The target is a histidine phosphatase from Schaalia.

Target sequence: MAARIGSADIAVHSAARRTTQTFERVRARLAVGQHWADKGLYYADTEDVIALARAFDPGAASALIVGHEPTMSATGHYLAREGDRNLIGWGIPTATAIVLAFDGPWEGLGEEGCRVRDILLNDPAL

Starting minibinder: QSYPYWFGERVRFFRNRNGGAYARFRRKNPSSRTLILVAAEPDPEDDDEAIDELIDQIVEVLA

Predicted starting complex, target first:
Amino acid sequence: MAARIGSADIAVHSAARRTTQTFERVRARLAVGQHWADKGLYYADTEDVIALARAFDPGAASALIVGHEPTMSATGHYLAREGDRNLIGWGIPTATAIVLAFDGPWEGLGEEGCRVRDILLNDPAL
Amino acid sequence: QSYPYWFGERVRFFRNRNGGAYARFRRKNPSSRTLILVAAEPDPEDDDEAIDELIDQIVEVLA
């Protein structure tokens, strides 16, 4: 399969085995610029994830964070604008991704500052 | 189990080849930075095909 279609400027993942394995699969399909494991992500709360993202390279247009529930859902809910917050409800299933978009610098990332573009989930009950 | 349903008119539910399903919003014209928060599957019994499908969708978002 050609990998011409997508790229991420930044990818960061927790040091856990499952997130590292997930990230290795990501790298097989996605052109990734800068990437690293962040030891703090395993126990991170929402504020920690946001602080990490605020420190991203100002020139990066896209970033991927591979972490753990409930922190990823909680972070997505916190960042989502008021009109989109209901899209990120309680108990988002695992193996999901929340795609957020925002205008402005990474340093300015904050509460209600993002639009929800996509919620990607794999739930056989749907 | 249904998800919280006020996804608005842009949510579509798709079935993938392994019997799973996913919801996806219609993409708006991006002019902005994109942040993707991925929840790693904590259950070792989830099959690799589900993770691969999620990754395919992420690649599409970032294309």

All structures and outcomes here are computed predictions, with no measured affinities behind them.

## Candidate 1

With Arg33 to His and Asp43 to Phe, the binder is predicted to bind about as well as the starting design. At the start of the binder's third strand, histidine keeps arginine's packing on the target's Phe102 and Trp106 and its hydrogen bond to the Gly104 backbone, but loses those to Pro58 and Ala60. The binder's Phe43, in a loop, gains contact with the target's Thr96. Gains and losses may cancel, and neither swap is kept.

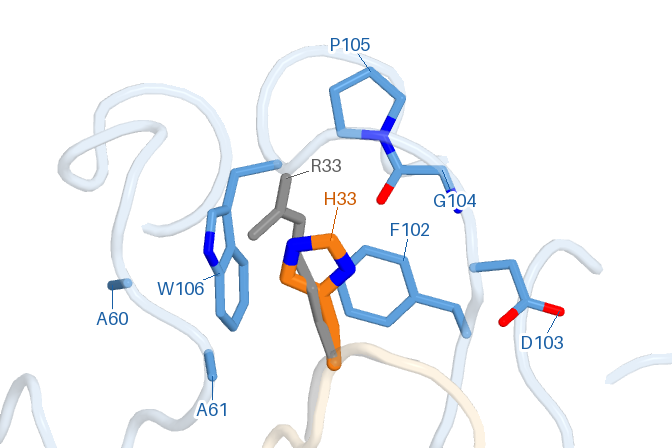
Arg33 to His near the target's Phe102, Gly104 and Trp106, with the old side chain gray, the new one orange and target residues blue. The close-ups each come from a single predicted structure, whose polar contacts are dashed; only those that persist from model to model count as bonds in the text.

## Candidate 2

Tyr22 to Trp with Phe25 to His is likely a wash. The binder's Tyr22, in its second strand, rested on the target's Leu121, while Phe25, in the following loop, lay against the target's Leu87 and Arg117 through Ile119. The replacements hardly engage the target, and the pose shifts. Losing this packing at no apparent cost suggests it is dispensable, but the starting design stays.

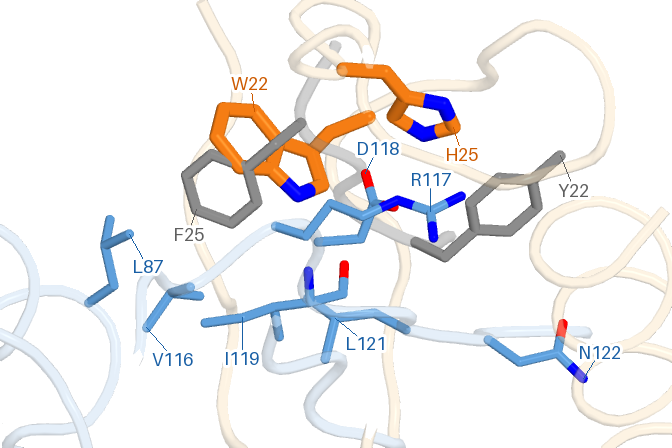
Tyr22 to Trp and Phe25 to His, with the target's Leu87, Arg117, Ile119 and Leu121.

## Candidate 3

Gly8 to Arg, Pro44 to Gly and Ile58 to Met probably add up to a neutral change in the model, and are dropped. The two loop positions are peripheral before and after. In the binder's helix, Met58 keeps isoleucine's contact with the target's Ala97 but loses Leu64. Another sizeable hydrophobic side chain seems acceptable here.

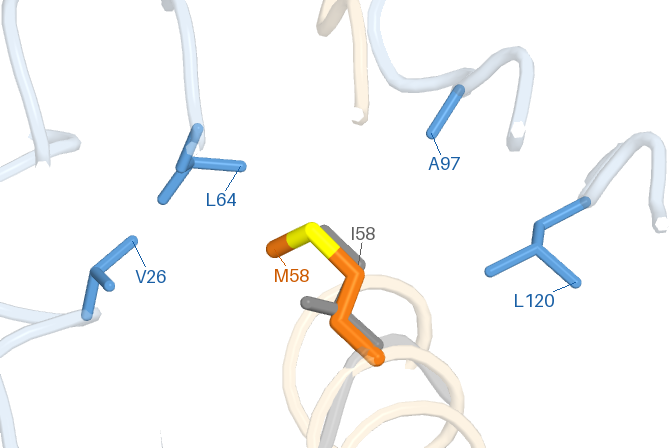
Ile58 to Met beside the target's Leu64 and Ala97.

## Candidate 4

The predicted interaction is essentially unaffected by Phe7 to Asn, Ala39 to Val and Asp46 to Leu. Valine, at the end of the binder's third strand, retains alanine's contacts and adds the target's Thr94. In the binder's loops, Asn7 gives up packing on the target's Leu87, and Leu46 only grazes the surface. A gain could be masking a loss. None is carried forward.

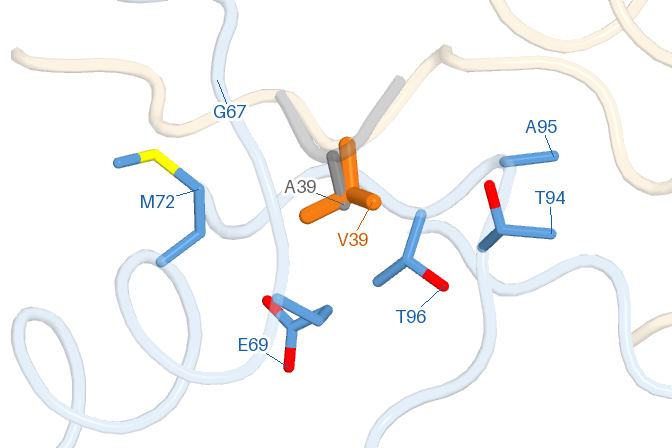
Ala39 to Val among the target's Glu69, Met72 and Thr94.

## Candidate 5

Leu37 to Lys with Asp56 to Glu is predicted to weaken binding severely, and the model cannot place the binder reliably. The binder's Leu37 sat mid-strand among the target's Ile65, Met72, Thr75 and Leu100. Burying a charge in that largely hydrophobic pocket is the likelier problem, since glutamate could in principle preserve the salt bridge from the binder's Asp56 to the target's Arg29. Both swaps are discarded.

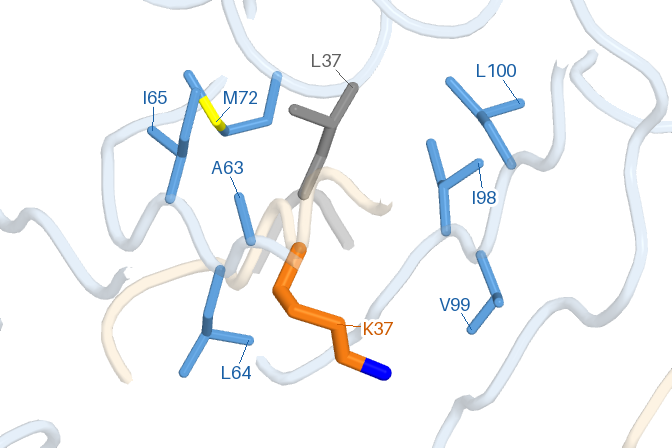
Leu37 to Lys, laid onto the earlier design's pose, with the target's Ile65, Met72 and Leu100.

## Candidate 6

Val61 to Asn, Leu62 to Asn and Ala63 to Phe are expected to underperform the best design so far. At the end of the binder's helix, Val61 covered the target's Val99, and Leu62 its Ser7 and Leu30. Now Asn62 turns toward the target's Val99 and Asp118, while Phe63 takes over Ser7 and Leu30. That rearrangement apparently does not repay making two hydrophobic residues polar.

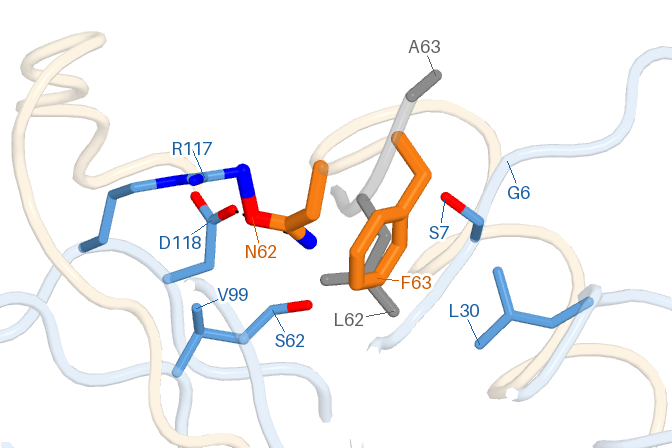
Leu62 to Asn and Ala63 to Phe, with the target's Ser7, Leu30, Val99 and Asp118.

## Candidate 7

The variant with Ala21 to Arg and Phe25 to His is modelled as an equally effective binder and is not kept. In the binder's second strand, Arg21 loses alanine's backbone hydrogen bond to the target's Asp123 and its packing on Leu126. His25 merely brushes the target's Arg117. New contacts elsewhere, such as the binder's Phe13 on the target's Leu121, may compensate.

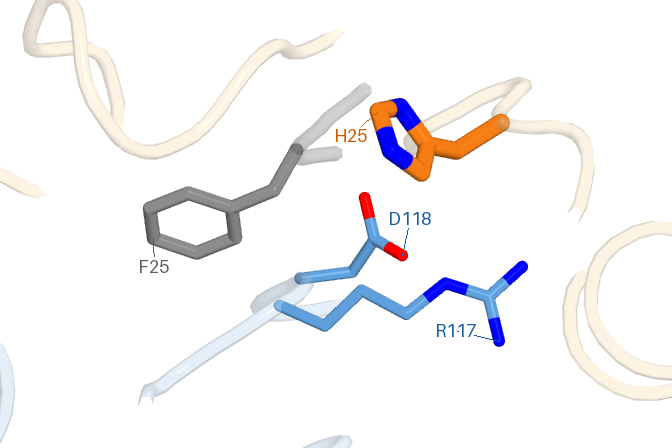
Phe25 to His near the target's Arg117 and Asp118, with the old binder laid onto the new pose.

## Candidate 8

Ser32 to Ala, Ala50 to Lys and Ile58 to Thr are likely a setback for predicted binding. Alanine cannot make the hydrogen bond from the binder's loop residue Ser32 to the target's Asp103. In the binder's helix, position 50 stays marginal, and the smaller, more polar Thr58 scarcely reaches the target's Leu64 and Ala97. Either loss could be responsible.

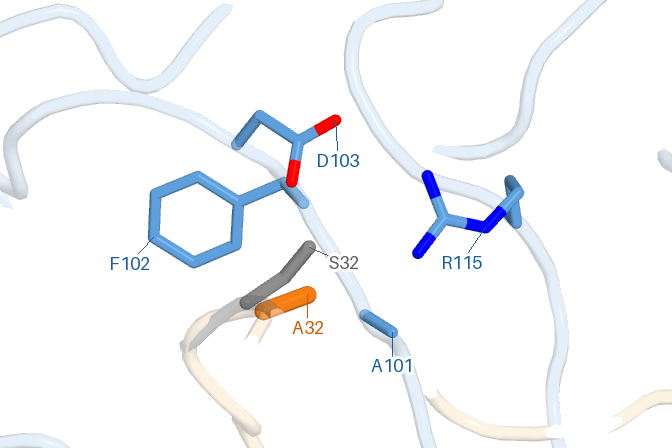
Ser32 to Ala beside the target's Phe102, Asp103 and Arg115.

## Candidate 9

Phe25 to Val with Ser31 to Ala is probably neutral for computed binding. Valine sheds most of the ring's packing and only skims the target's Arg117 and Asp118, while the binder's loop position 31 stays on the fringe. Again, position 25 seems not to need phenylalanine. The starting design remains the best design so far.

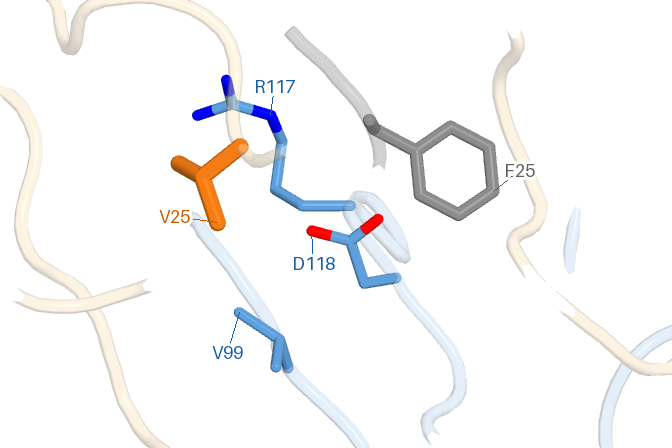
Phe25 to Val near the target's Arg117 and Asp118, with the old binder laid onto the new pose.

## Candidate 10

With Ser31 to Arg, Asp46 to Tyr and Ile55 to Val, the predicted interaction benefits greatly. The binder's Asp46 hardly reached the target, whereas Tyr46 packs on the target's Arg18 and Ala95, hydrogen-bonds to Thr22, and bonds to Arg18 through its own backbone. Tyrosine offers a broad ring and a polar tip, which leucine in candidate 4 lacked.

The binder's Arg31 makes no lasting contact, and Val55, in the helix, meets the target's Arg25, Val26 and Arg29 as isoleucine did. Tyr46 is thus the most plausible contributor, though it is not tested alone and the binder's Trp6 and Phe7 also gain packing. All three swaps carry forward.

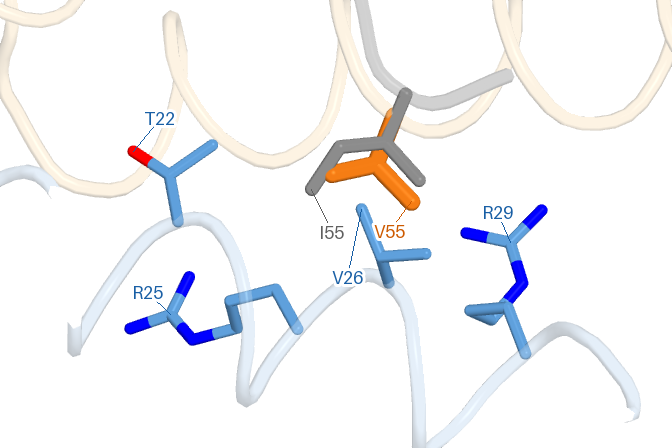
Ile55 to Val against the target's Arg25, Val26 and Arg29.

## Candidate 11

Tyr22 to Trp, Arg26 to His and Ser32 to Glu are predicted to leave binding about unchanged from candidate 10, which stays. The binder's loop residue Arg26 formed a salt bridge with the target's Asp84 but sat near its positive Arg81 and Arg115. Histidine hydrogen-bonds to Asp84 without that crowding of charge. The binder's Glu32 trades serine's hydrogen bonds for a salt bridge to the target's Arg115, and Trp22 gains packing on the target's Asp118 and Leu120. These look like even exchanges.

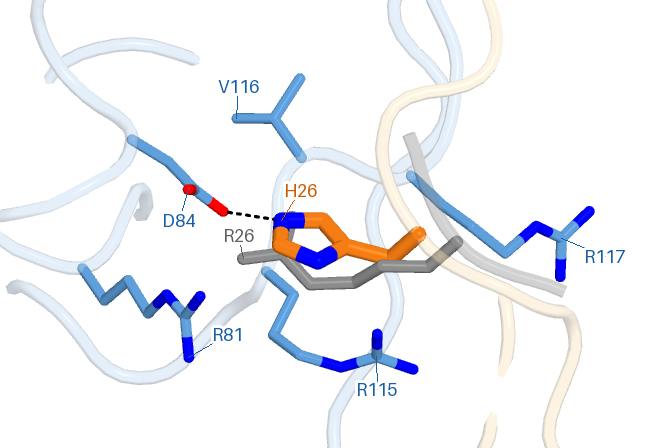
Arg26 to His among the target's Arg81, Asp84 and Arg115.

## Candidate 12

Phe13 to Tyr with Glu41 to Asn falls short of the best design so far in the model. Just past the binder's third strand, Glu41 hydrogen-bonded to the target's His68, Glu69 and Thr94. The shorter asparagine loses all of that. The binder's Tyr13 also leaves the target's hydrophobic Ile119 and Leu121 for Leu126, so both loop swaps may contribute.

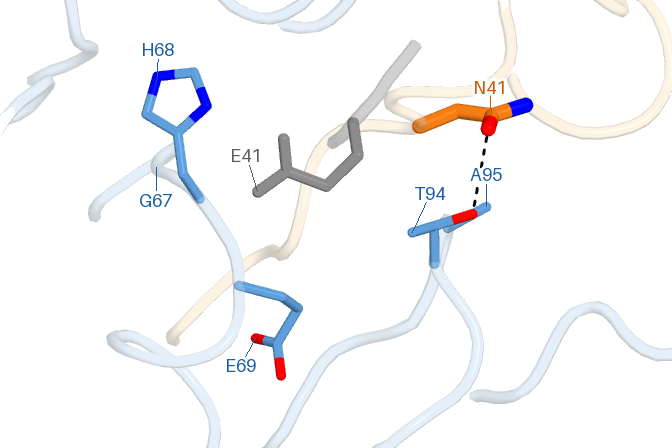
Glu41 to Asn near the target's His68, Glu69 and Thr94.

## Candidate 13

Arg26 to Met, Val38 to Ile and Leu54 to Phe give a much weaker predicted binder. Met26 loses the link to the target's Asp84 that both arginine and histidine made. The binder's Ile38, in the third strand, adds contact with the target's Leu64, and Phe54, in the helix, adds Thr96 and Ala97. The extra bulk might crowd the interface, but the contacts alone do not explain so large a drop.

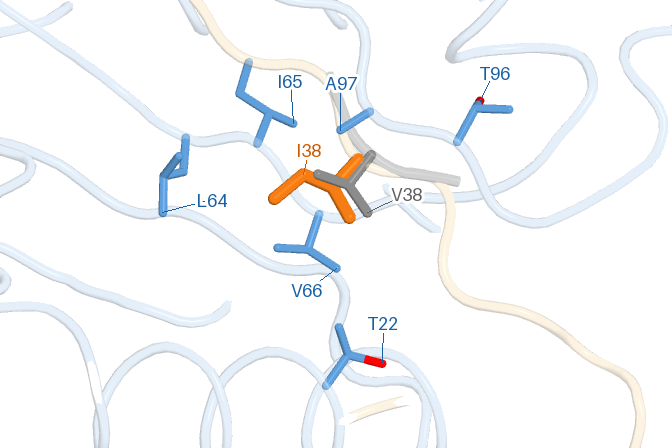
Val38 to Ile beside the target's Leu64 and Val66.

## Candidate 14

Ala39 to Val with Ala63 to Arg is likely an improvement in predicted binding. The binder's Val39 keeps its backbone bonds to the target's Ala95 and Thr96 and its packing on Glu69 and Ile92, and adds Met72 and Thr94, apparently filling spare room. At the binder's tail, where alanine made little contact, Arg63 hydrogen-bonds to the backbone of the target's Arg4. Val39 also appeared in the neutral candidate 4, so it cannot take sole credit. Both swaps join the best design so far.

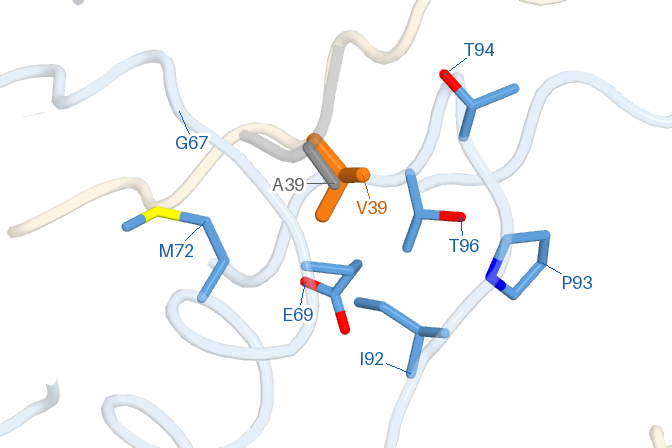
Ala39 to Val among the target's Glu69, Met72, Ile92 and Thr94.

## Candidate 15

Tyr22 to Pro with Asp56 to Ala probably makes a worse binder than candidate 14, by the model's reckoning. The binder's Ala56 cannot form the salt bridge to the target's Arg29. Tyr22 was making little contact by now, but proline lacks a backbone NH and could distort the binder's second strand, which tryptophan need not do.

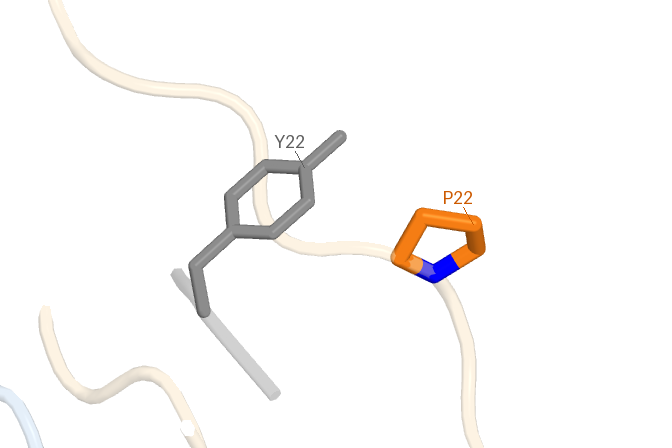
Tyr22 to Pro, with the old binder laid onto the new pose and no target residue close enough to draw.

## Candidate 16

The predicted interaction suffers with Thr34 to Ser, Ile36 to Val and Val59 to Pro. The binder's Ser34 and Val36 preserve strand pairing with the target, and Ser34 adds a hydrogen bond to the target's Arg117. Pro59 still meets the target's Arg29 and Leu30. These contacts do not account for the decline, though proline may strain the binder's helix.

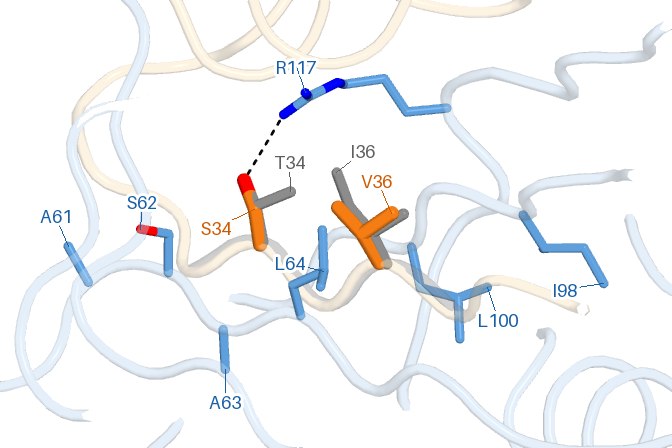
Thr34 to Ser and Ile36 to Val, with the target's Ser62, Leu64 and Arg117.

## Candidate 17

Tyr22 to Pro, Ile51 to Val and Val59 to Pro are predicted to weaken binding sharply. In the binder's helix, Val51 still meets the target's Thr22 and Arg25, and Pro59 keeps valine's partners. Pro22 makes no lasting contact. The pose shifts, and the binder's Trp6, Phe7 and Phe13 lose some packing. Prolines in both a strand and the helix may be disturbing the fold.

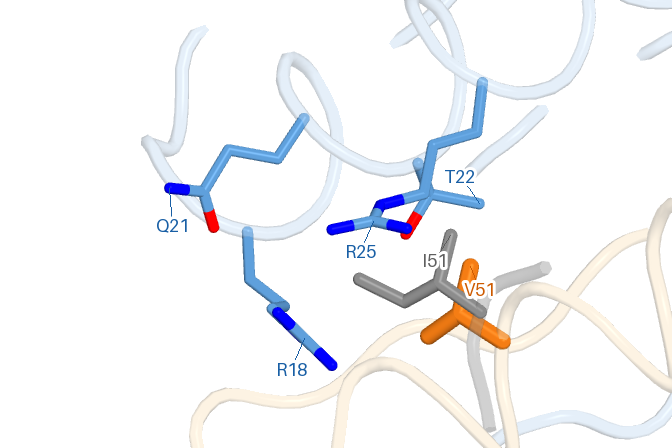
Ile51 to Val beside the target's Thr22 and Arg25.

## What the predictions favor

The best design overall is candidate 14, with a confidently modelled interface and far better predicted binding than the start. It carries Ser31 to Arg, Ala39 to Val, Asp46 to Tyr, Ile55 to Val and Ala63 to Arg.

Final sequence: QSYPYWFGERVRFFRNRNGGAYARFRRKNPRSRTLILVVAEPDPEYDDEAIDELVDQIVEVLR

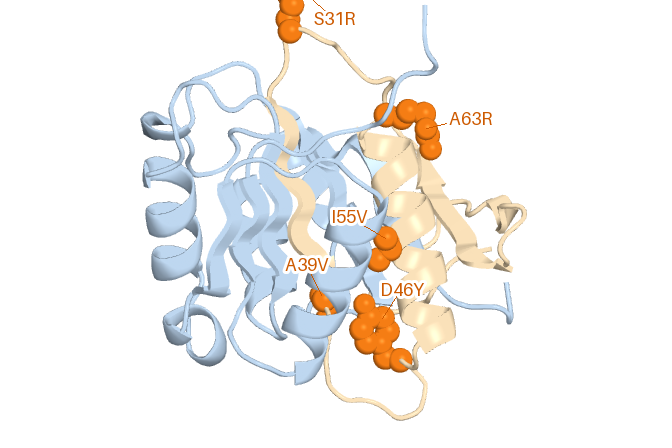
The final complex, with the target pale blue, the binder pale orange and side chains that differ from the start as orange spheres.

The predictions favor a binder whose residues 33 to 39 pair with target strands on both sides, around Ile65 and Leu100. That strand should stay hydrophobic from 35 to 39, especially at 37. After it, the favored binder has Glu41 reaching the target's His68, and Tyr46 offering a ring and hydrogen bonding to the target's Arg18 and Thr22.

In the binder's helix, they favor acids at 48, 52 and 56 facing the target's Arg25 and Arg29, and hydrophobic residues at 55, 58, 59, 61 and 62. Binder positions 26 and 32 seem to want polar partners for the target's Asp84 and Asp103 or Arg115, and Arg63 can reach the target's Arg4 backbone. Binder position 25 is forgiving, at least in the starting design.

Since the swaps come in groups, the cautions are inferences: avoid burying a charge at binder position 37, putting proline at 22 or 59, enlarging 38 and 54 together, or stripping the polar contacts at 26, 32, 41 and 56.